The starting design is a 70-residue minibinder with two helices, a strand and an acidic tail. Its target is the EIF-4F 25 kDa subunit from Heteroscleromorpha, or possibly one domain of it.

Target: MASKEPDKPSTSESEKSQAPLIASVPAVTPERHPLQNKWVLWYLKNDKQKEWKDNLRKIICIDTVEDFWSVYNHIKPPSQISSGCDYMLFKEGIEPMWEDKTNKDGGRWLLNIDKRDRKDGVLDNVWMETLMCLIGEIFDDSSDDICGAVAQNRTKGDKISIWTRVAKNKDHVHRIGYVIKFFY

Starting design: MLTKAEKRKKRLRFILYLWRASQGLPPPDDDLSDDEAVEELERRMEERRRGINVNIRWRGWDEDDDDDDR

Predicted structure:
């Protein structure tokens, strides 16, 4: 009999009397801050007995700052996933493969991390900065050309790439590269 | 209406907000100016770049590759 209402209701922590005991609860919840785009986080497994597409898994869609940090803080950083695996963050509606309609005429800015730097957390730091650049929309007039980014855990040297949709638009490609070189 | 330069400063200020959160630091104070926020972000990025070797290259999908990555 003691289910005193754990709570959905009344005695929650004991209550203690008090209407409006819960008037303050919503005030403790932080305001949500929408991102300019919706993004989808994907994971690529390294099961060599499967076709590439069968290794690809959609994890979750992210459209607020709070959702971004909630997800980021609950998954392994890319240095701690199995070698041969990837994390990928792409705008909603763009699949993380070069065959996708939005990606196919594009390319990538590829950041090769020297394997001597794998021990110092460089992959994780560069990936975090890449994610913030994407969700923060730092590419100005070229932001519509951004498709997503990929972190690749590789023993030969980790890679991060930022995928863009129009390789022939050299002005946008070079402006994106300029911004990338500012952060890295 | 904001100019391009002002919009860029606001985006960099937002990036600083995200970066501080990633480090467990409080968000920038409301009275920190946009110029000061940009200067802080630039300083933090410069400190991070020291000693790190990242080779940055462009590659279109129609170039090579027999690479095992996709």
């Amino acid at each position: 009999m003691a289910s005193k209402e754990p709570d959905k209701p009344s005695t929650s922590e004991s209550e203690k009397s008090q209407a409006p005991l819960i008037a303050s609860v919503p005030a403790v919840t932080p305001e949500r801050h929408p991102l300019q785009n919706k993004w989808v986080l994907w994971y690529l497994k390294n099961d060599k007995q499967k076709e590439w597409k069968d290794n690809l898994r959609k994890i979750i869609c992210i459209d607020t700052v709070e959702d971004f940090w909630s997800v980021y803080n609950h998954i392994k950083p890319p240095s701690q996933i199995s070698s041969g695996c990837d994390y990928m963050l792409f705008k909603e509606g763009i699949e993380p493969m070069w065959e996708d309609k939005t990606n196919k005429d594009g390319g990538r800015w590829l950041l090769n991390i020297d394997k001597r730097d794998r021990k110092d957390g460089v992959l994780d730091n560069v990936w975090m900065e890449t994610l913030m650049c994407l969700i923060g929309e730092i590419f100005d007039d070229s932001s519509d050309d951004i498709c997503g980014a990929v972190a690749q855990n590789r023993t030969k040297g980790d890679k991060i790439s930022i995928w863009t949709r129009v390789a022939k638009n050299k002005d946008h490609v070079h402006r994106i590269g300029y911004v990338i070189k500012f952060f890295y | 209406m904001l100019t391009k330069a002002e919009k860029r400063k606001k985006r960099l200020r937002f990036i600083l907000y995200l970066w501080r959160a990633s480090q467990g630091l409080p968000p920038p104070d409301d009275d920190l100016s946009d110029d000061e926020a940009v200067e802080e972000l630039e300083r933090r990025m410069e400190e991070r770049r020291r000693g790190i070797n990242v080779n940055i290259r462009w590659r279109g999908w129609d170039e090579d590759d027999d690479d095992d990555d996709r």

The binder's first helix lies across target Trp69, Met132 and Ile138, and its second meets target Glu129 and Phe182 to Tyr184. Its strand pairs with the target's strand from Arg108 to Asn112, while its tail reaches target Arg154 and Lys159.

Every structure and binding effect described here is computed, not measured. Mutations are always in the binder, and each mutant is compared with the reference, the best design so far.

## Mutant 1

Phe14 packs on target Val65 and Gly136, Arg48 pairs with target Glu129, Arg49 hydrogen-bonds to target Phe182, and Trp58 rests against the target's strands. What does F14K/R48Y/R49H/W58F do?

Prediction: Computed binding goes down. His49 bonds to target Glu129, but Lys14 has no steady partner, Tyr48 cannot keep the salt bridge, and the smaller Phe58 misses target Thr164. Any of these losses could contribute.

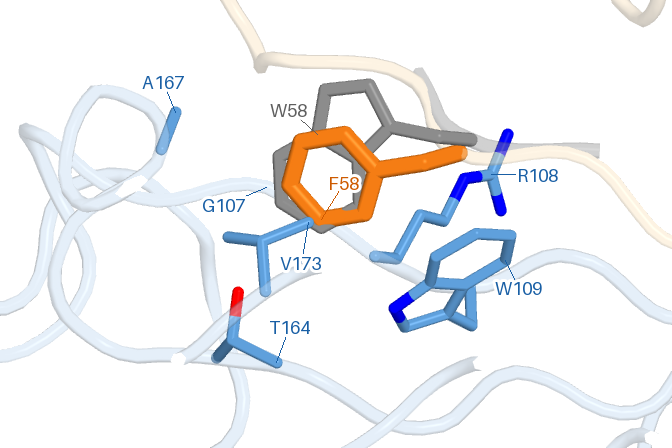
W58F near target Trp109, Thr164 and Val173, with the old side chain gray, the new one orange and target residues blue. Throughout, dashed lines are the polar contacts of just the one model drawn; the description keeps to bonds found in a majority of the models.

## Mutant 2

Phe14 touches target Val65, Ile52 packs on target Val122, Asp67 pairs with target Lys159, and Asp68 grazes target Lys156. How does F14Y/I52E/D67E/D68I fare?

Prediction: It comes out behind. Tyr14 shifts toward target His33 and Glu66, Glu52 and Glu67 make only glancing contacts, and Ile68 none that lasts. Putting a charge where isoleucine met valine is one plausible cost.

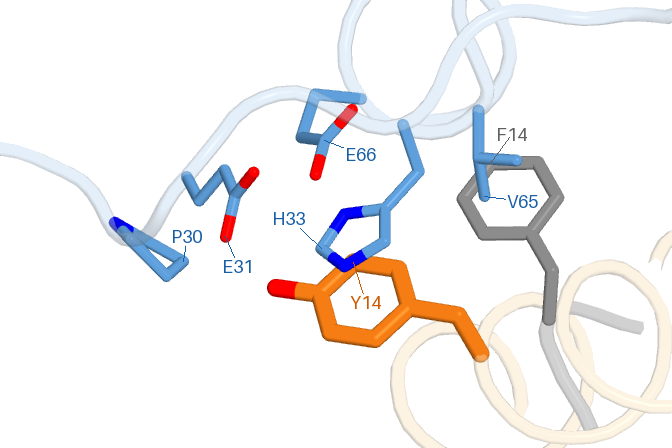
F14Y near target His33, Val65 and Glu66, with the old binder laid onto the new pose.

## Mutant 3

Lys4 forms a salt bridge with target Asp141, and Asn55 pairs through its backbone with target Asn112. What follows from K4T/N55G?

Prediction: Computed binding hardly changes. Thr4 loses the bridge, which therefore seems dispensable, and Gly55 keeps the pairing, which needs no side chain.

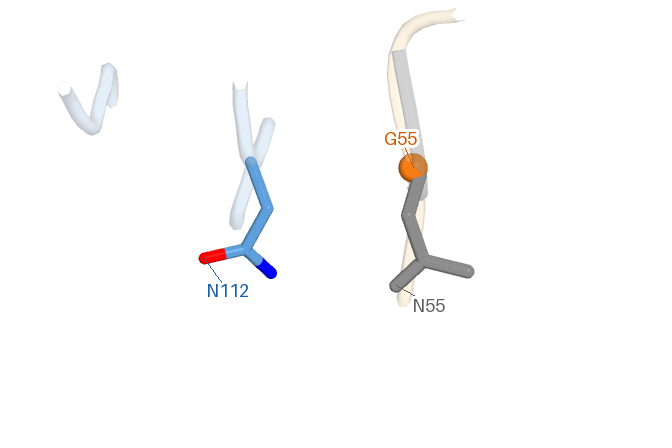
N55G beside target Asn112.

## Mutant 4

Ile15 packs on target Gly136 and Phe183, while Asn55 holds the backbone of target Asn112. What is the effect of I15V/N55Y?

Prediction: The pair is predicted to strengthen binding and becomes the reference. Tyr55 keeps the pairing. Val15 only brushes the target, but binder Leu12 and Leu41 now reach target Phe183. A smaller residue may let the helices settle, though neither mutation is tested alone.

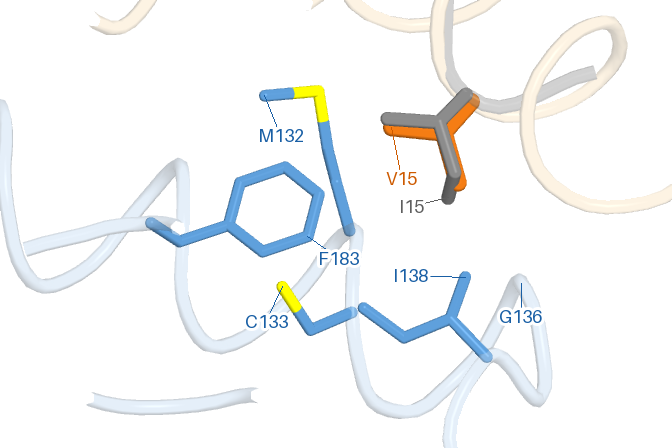
I15V among target Met132, Gly136, Ile138 and Phe183.

## Mutant 5

Val15 grazes target Met132, Ser22 lies on target Trp69 and Met128, Val54 touches target Leu111, and Tyr55 pairs with target Asn112. Where does V15L/S22A/V54I/Y55N land?

Prediction: Behind the reference. Leu15 packs on target Met132, Ile138 and Phe183, and the other three keep their partners, but binder Leu41 leaves Phe183. More contact at position 15 is evidently no guarantee of a gain.

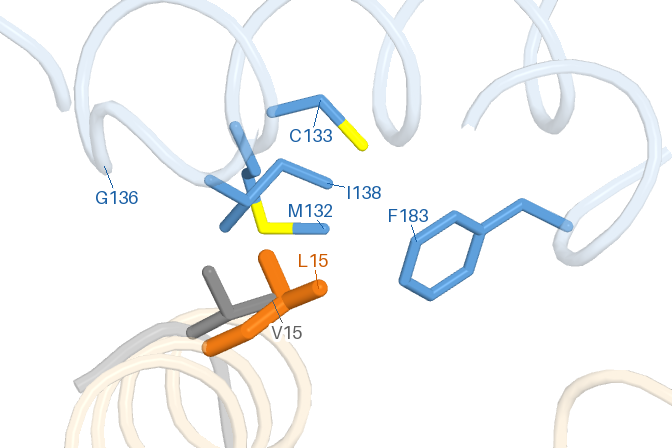
V15L among target Met132, Ile138 and Phe183.

## Mutant 6

Lys4 pairs with target Asp141, Leu18 nestles against target Trp69 and Met132, Arg49 bonds to target Phe182, and Ile52 touches target Val122. What about K4E/L18I/R49D/I52M?

Prediction: This set is predicted to weaken binding severely. Ile18 and Met52 keep their partners, but Glu4 loses the bridge and Asp49 barely reaches target Tyr184. Both charge reversals lie near target acids, so repulsion is a likely factor.

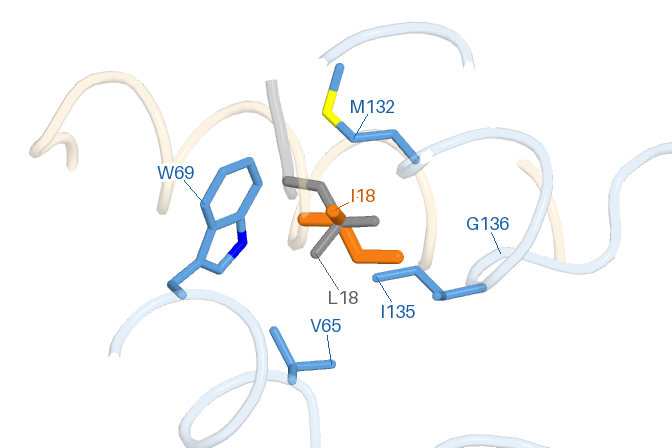
L18I against target Val65, Trp69, Met132 and Ile135.

## Mutant 7

Met45 packs on target Glu129 and Phe183, and Tyr55 pairs with target Asn112. Does M45R/Y55N shift the balance?

Prediction: It comes out about level. Arg45 bonds to the backbone of target Phe182, while binder Asn53 loses its bonds to target Asp114 and Asp117. Gain and loss may cancel.

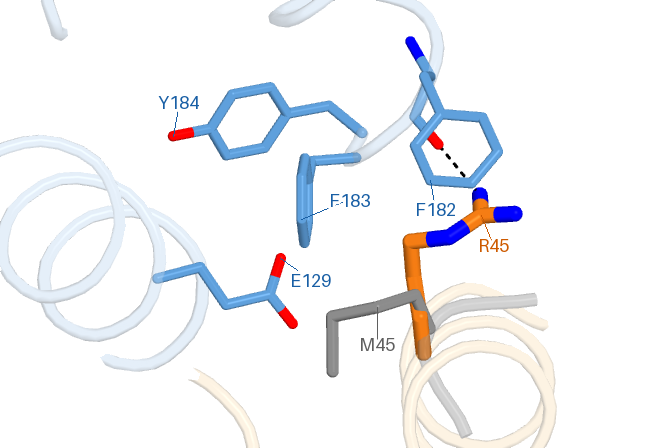
M45R near target Glu129, Phe182 and Phe183.

## Mutant 8

Arg8 now rests on target Asp140, and Met45 on target Glu129 and Phe183. What does R8Q/M45R bring?

Prediction: Computed binding goes up, making this the reference. Gln8 bonds to the backbone of target Ile138, Arg45 to that of target Phe182, and binder Arg11 forms a salt bridge with target Asp140. These polar links may anchor both helices, but the two mutations' shares are unresolved.

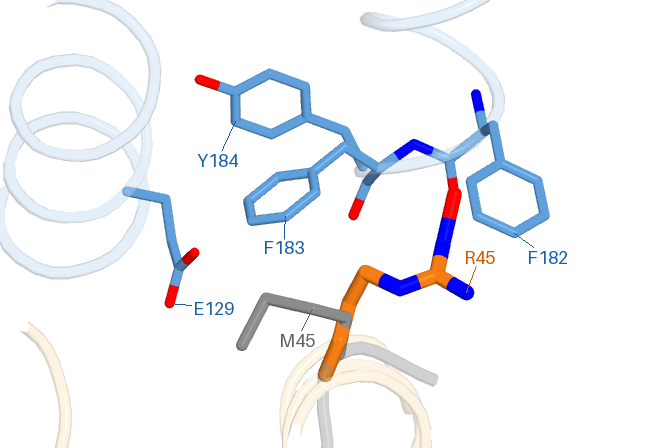
M45R beside target Phe182, Phe183 and Tyr184.

## Mutant 9

Arg45 and Arg49 bond to the backbones of target Phe182 and Tyr184, respectively. How does R45L/R49H compare?

Prediction: Computed binding holds steady. Leu45 packs on target Glu129 and Phe183, and His49 bonds to both, apparently making up for the arginines.

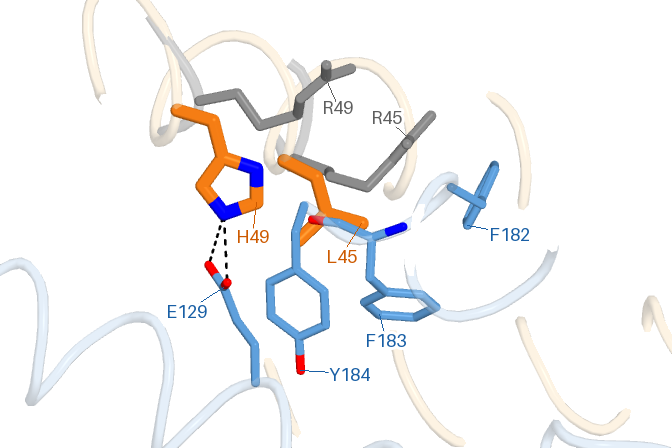
R45L/R49H near target Glu129, Phe183 and Tyr184.

## Mutant 10

Arg11 pairs with target Asp140, Ser22 touches target Trp69, Pro27 has no steady partner, and Tyr55 pairs with target Asn112. What happens with R11Q/S22R/P27E/Y55N?

Prediction: The combination is predicted to destabilize the complex greatly. Arg22 and Asn55 keep their contacts, and Glu27 skims target His33. Neutral Gln11 loses the salt bridge and binder Gln8 its hydrogen bond, which probably loosens the first helix.

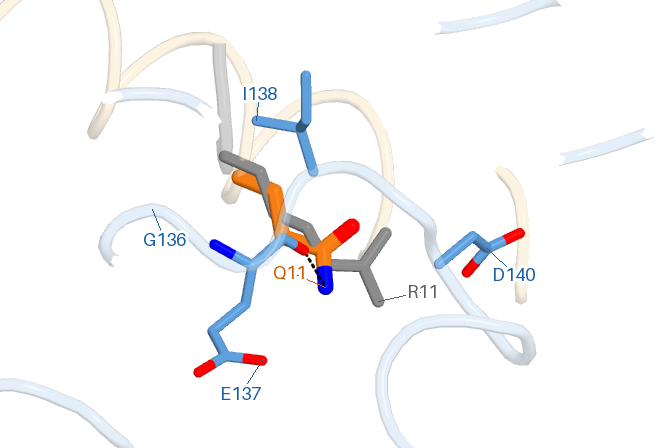
R11Q near target Glu137, Ile138 and Asp140.

## Mutant 11

Arg45 bonds to target Phe182, and Arg57 pairs through its backbone with target Leu110. What comes of R45L/R57K?

Prediction: There is little change in computed binding. Leu45 again packs on target Glu129 and Phe183, and Lys57 preserves both charge and pairing, which likely explains the tolerance.

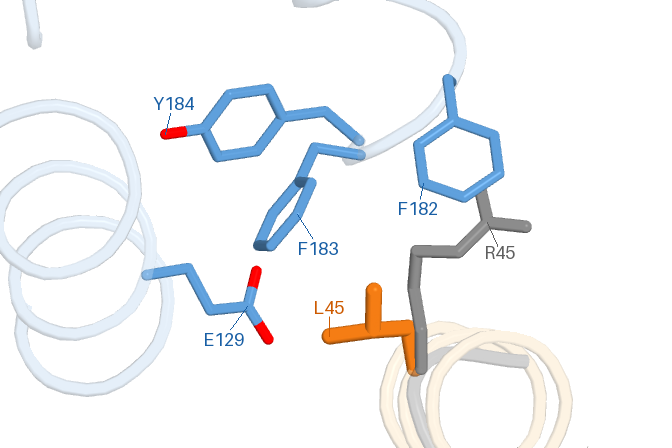
R45L near target Glu129 and Phe183.

## Mutant 12

Trp19 packs on target Met132, Val54 on target Leu111, Tyr55 pairs with target Asn112, and Asp64 has no regular partner. How does W19F/V54I/Y55N/D64P do?

Prediction: It is predicted to impair binding. All four positions keep the same partners or lack of them, so their contacts offer no explanation. Elsewhere, binder Arg59 approaches target Arg108, a possible repulsion.

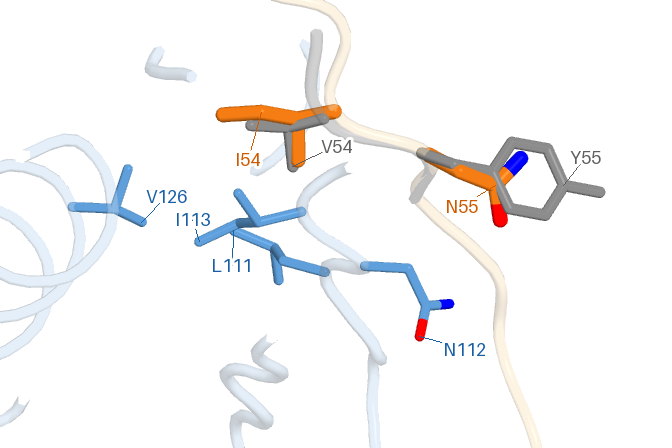
V54I/Y55N beside target Leu111 and Asn112.

## Mutant 13

Gln8 bonds to target Ile138, Phe14 packs on target Val65, Gly60 skims target Gly106 and Gly107, and Asp69 pairs with target Arg154 and Lys159. What results from Q8N/F14P/G60L/D69I?

Prediction: It falls far behind, and its placement is too uncertain to read contacts from. Proline could disrupt the first helix and isoleucine cannot form salt bridges, but these causes remain conjecture.

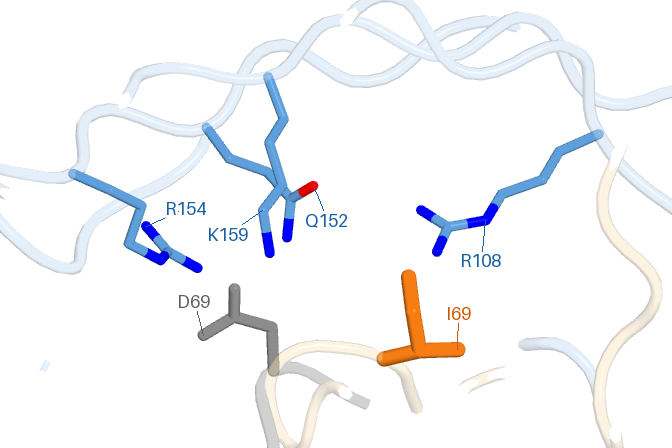
D69I with target Gln152, Arg154 and Lys159.

## Mutant 14

Arg57 pairs with the backbone of target Leu110, and Asp67 forms a salt bridge with target Lys159. What is expected of R57K/D67F?

Prediction: Computed binding stays much the same. Lys57 keeps the pairing and Phe67 finds no steady partner, suggesting that this tail bridge is expendable.

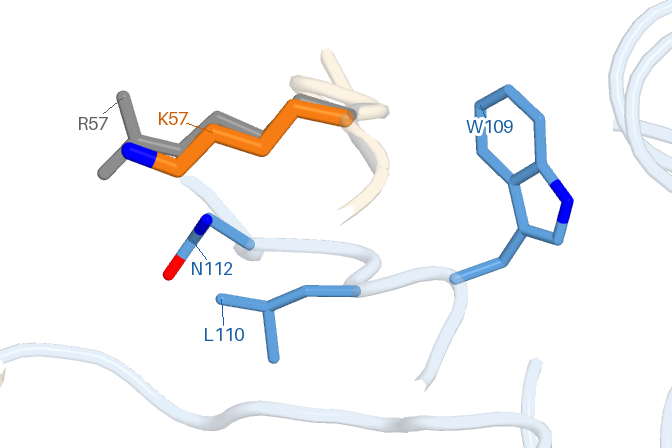
R57K beside target Trp109, Leu110 and Asn112.

## Mutant 15

Gln8 and Arg49 bond to the backbones of target Ile138 and Tyr184, respectively. What does Q8N/R49K do?

Prediction: Computed binding goes down sharply. Asn8, one carbon shorter, loses steady contact, and Lys49 touches target Tyr184 without bonding. Reach and geometry probably matter here, since both swaps preserve charge.

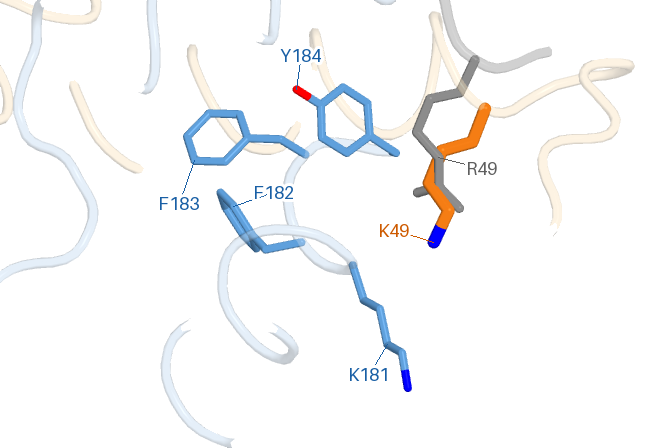
R49K near target Phe182, Phe183 and Tyr184.

## Mutant 16

Arg45 bonds to target Phe182, Arg49 to target Tyr184, Val54 touches target Leu111, and Trp58 packs on target Trp109, Thr164 and Val173. How does R45L/R49H/V54I/W58Y fare?

Prediction: It comes out ahead and becomes the reference. Leu45 packs on target Phe183, His49 bonds to target Glu129 and Tyr184, and Ile54 stays on target Leu111. Tyr58 retains the packing and adds hydrogen bonds to target Thr164 and the Gly107 backbone. Since R45L/R49H alone was neutral, Tyr58 is a plausible contributor, though Ile54 may also help.

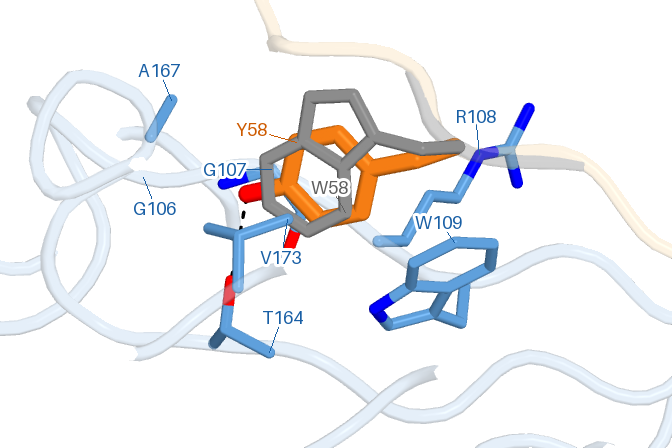
W58Y among target Gly107, Trp109, Thr164 and Val173.

## The resulting design

Mutant 16 is the best overall, carrying R8Q/I15V/M45L/R49H/V54I/N55Y/W58Y relative to the start. Its predicted binding is far stronger, and its interface is modelled with confidence.

Final design: MLTKAEKQKKRLRFVLYLWRASQGLPPPDDDLSDDEAVEELERRLEERHRGINIYIRYRGWDEDDDDDDR

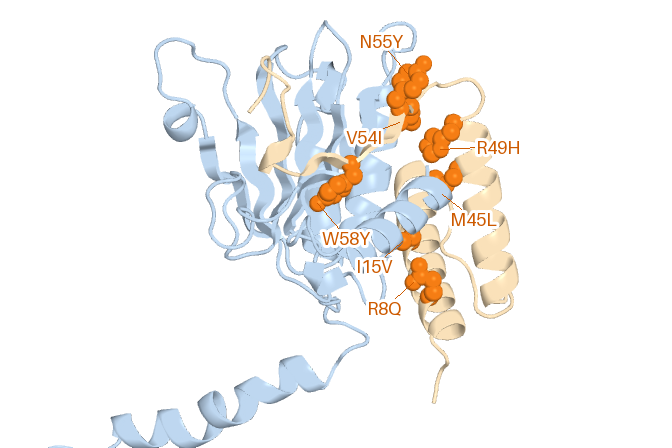
The final complex, with the target pale blue, the binder pale orange and changed side chains as orange spheres.

## What the target wants

On the first helix, the predictions favor Gln8 reaching the backbone of target Ile138 and Arg11 pairing with target Asp140. Nonpolar Phe14, a compact Val15, Leu18 and Trp19 cover the patch around target Val65, Trp69 and Met132. On the second helix, position 45 accepts leucine or arginine, Arg48 pairs with target Glu129, and position 49 suits a hydrogen-bonding histidine or arginine.

Along the strand, they favor intact backbone pairing, nonpolar residues at 54 and 56, and tyrosine at 55 and 58, the latter both packing and hydrogen-bonding. In the tail, Trp61 packs on target Trp98 and Trp163, and Asp69 meets basic residues, while the bridge from Asp67 appears optional.

The predictions argue against shortening Gln8, neutralizing Arg11, placing lysine or aspartate at 49, and putting charge at 14 or 52 or proline in the first helix. Each warning comes from mutants with several changes, so individual blame remains an inference.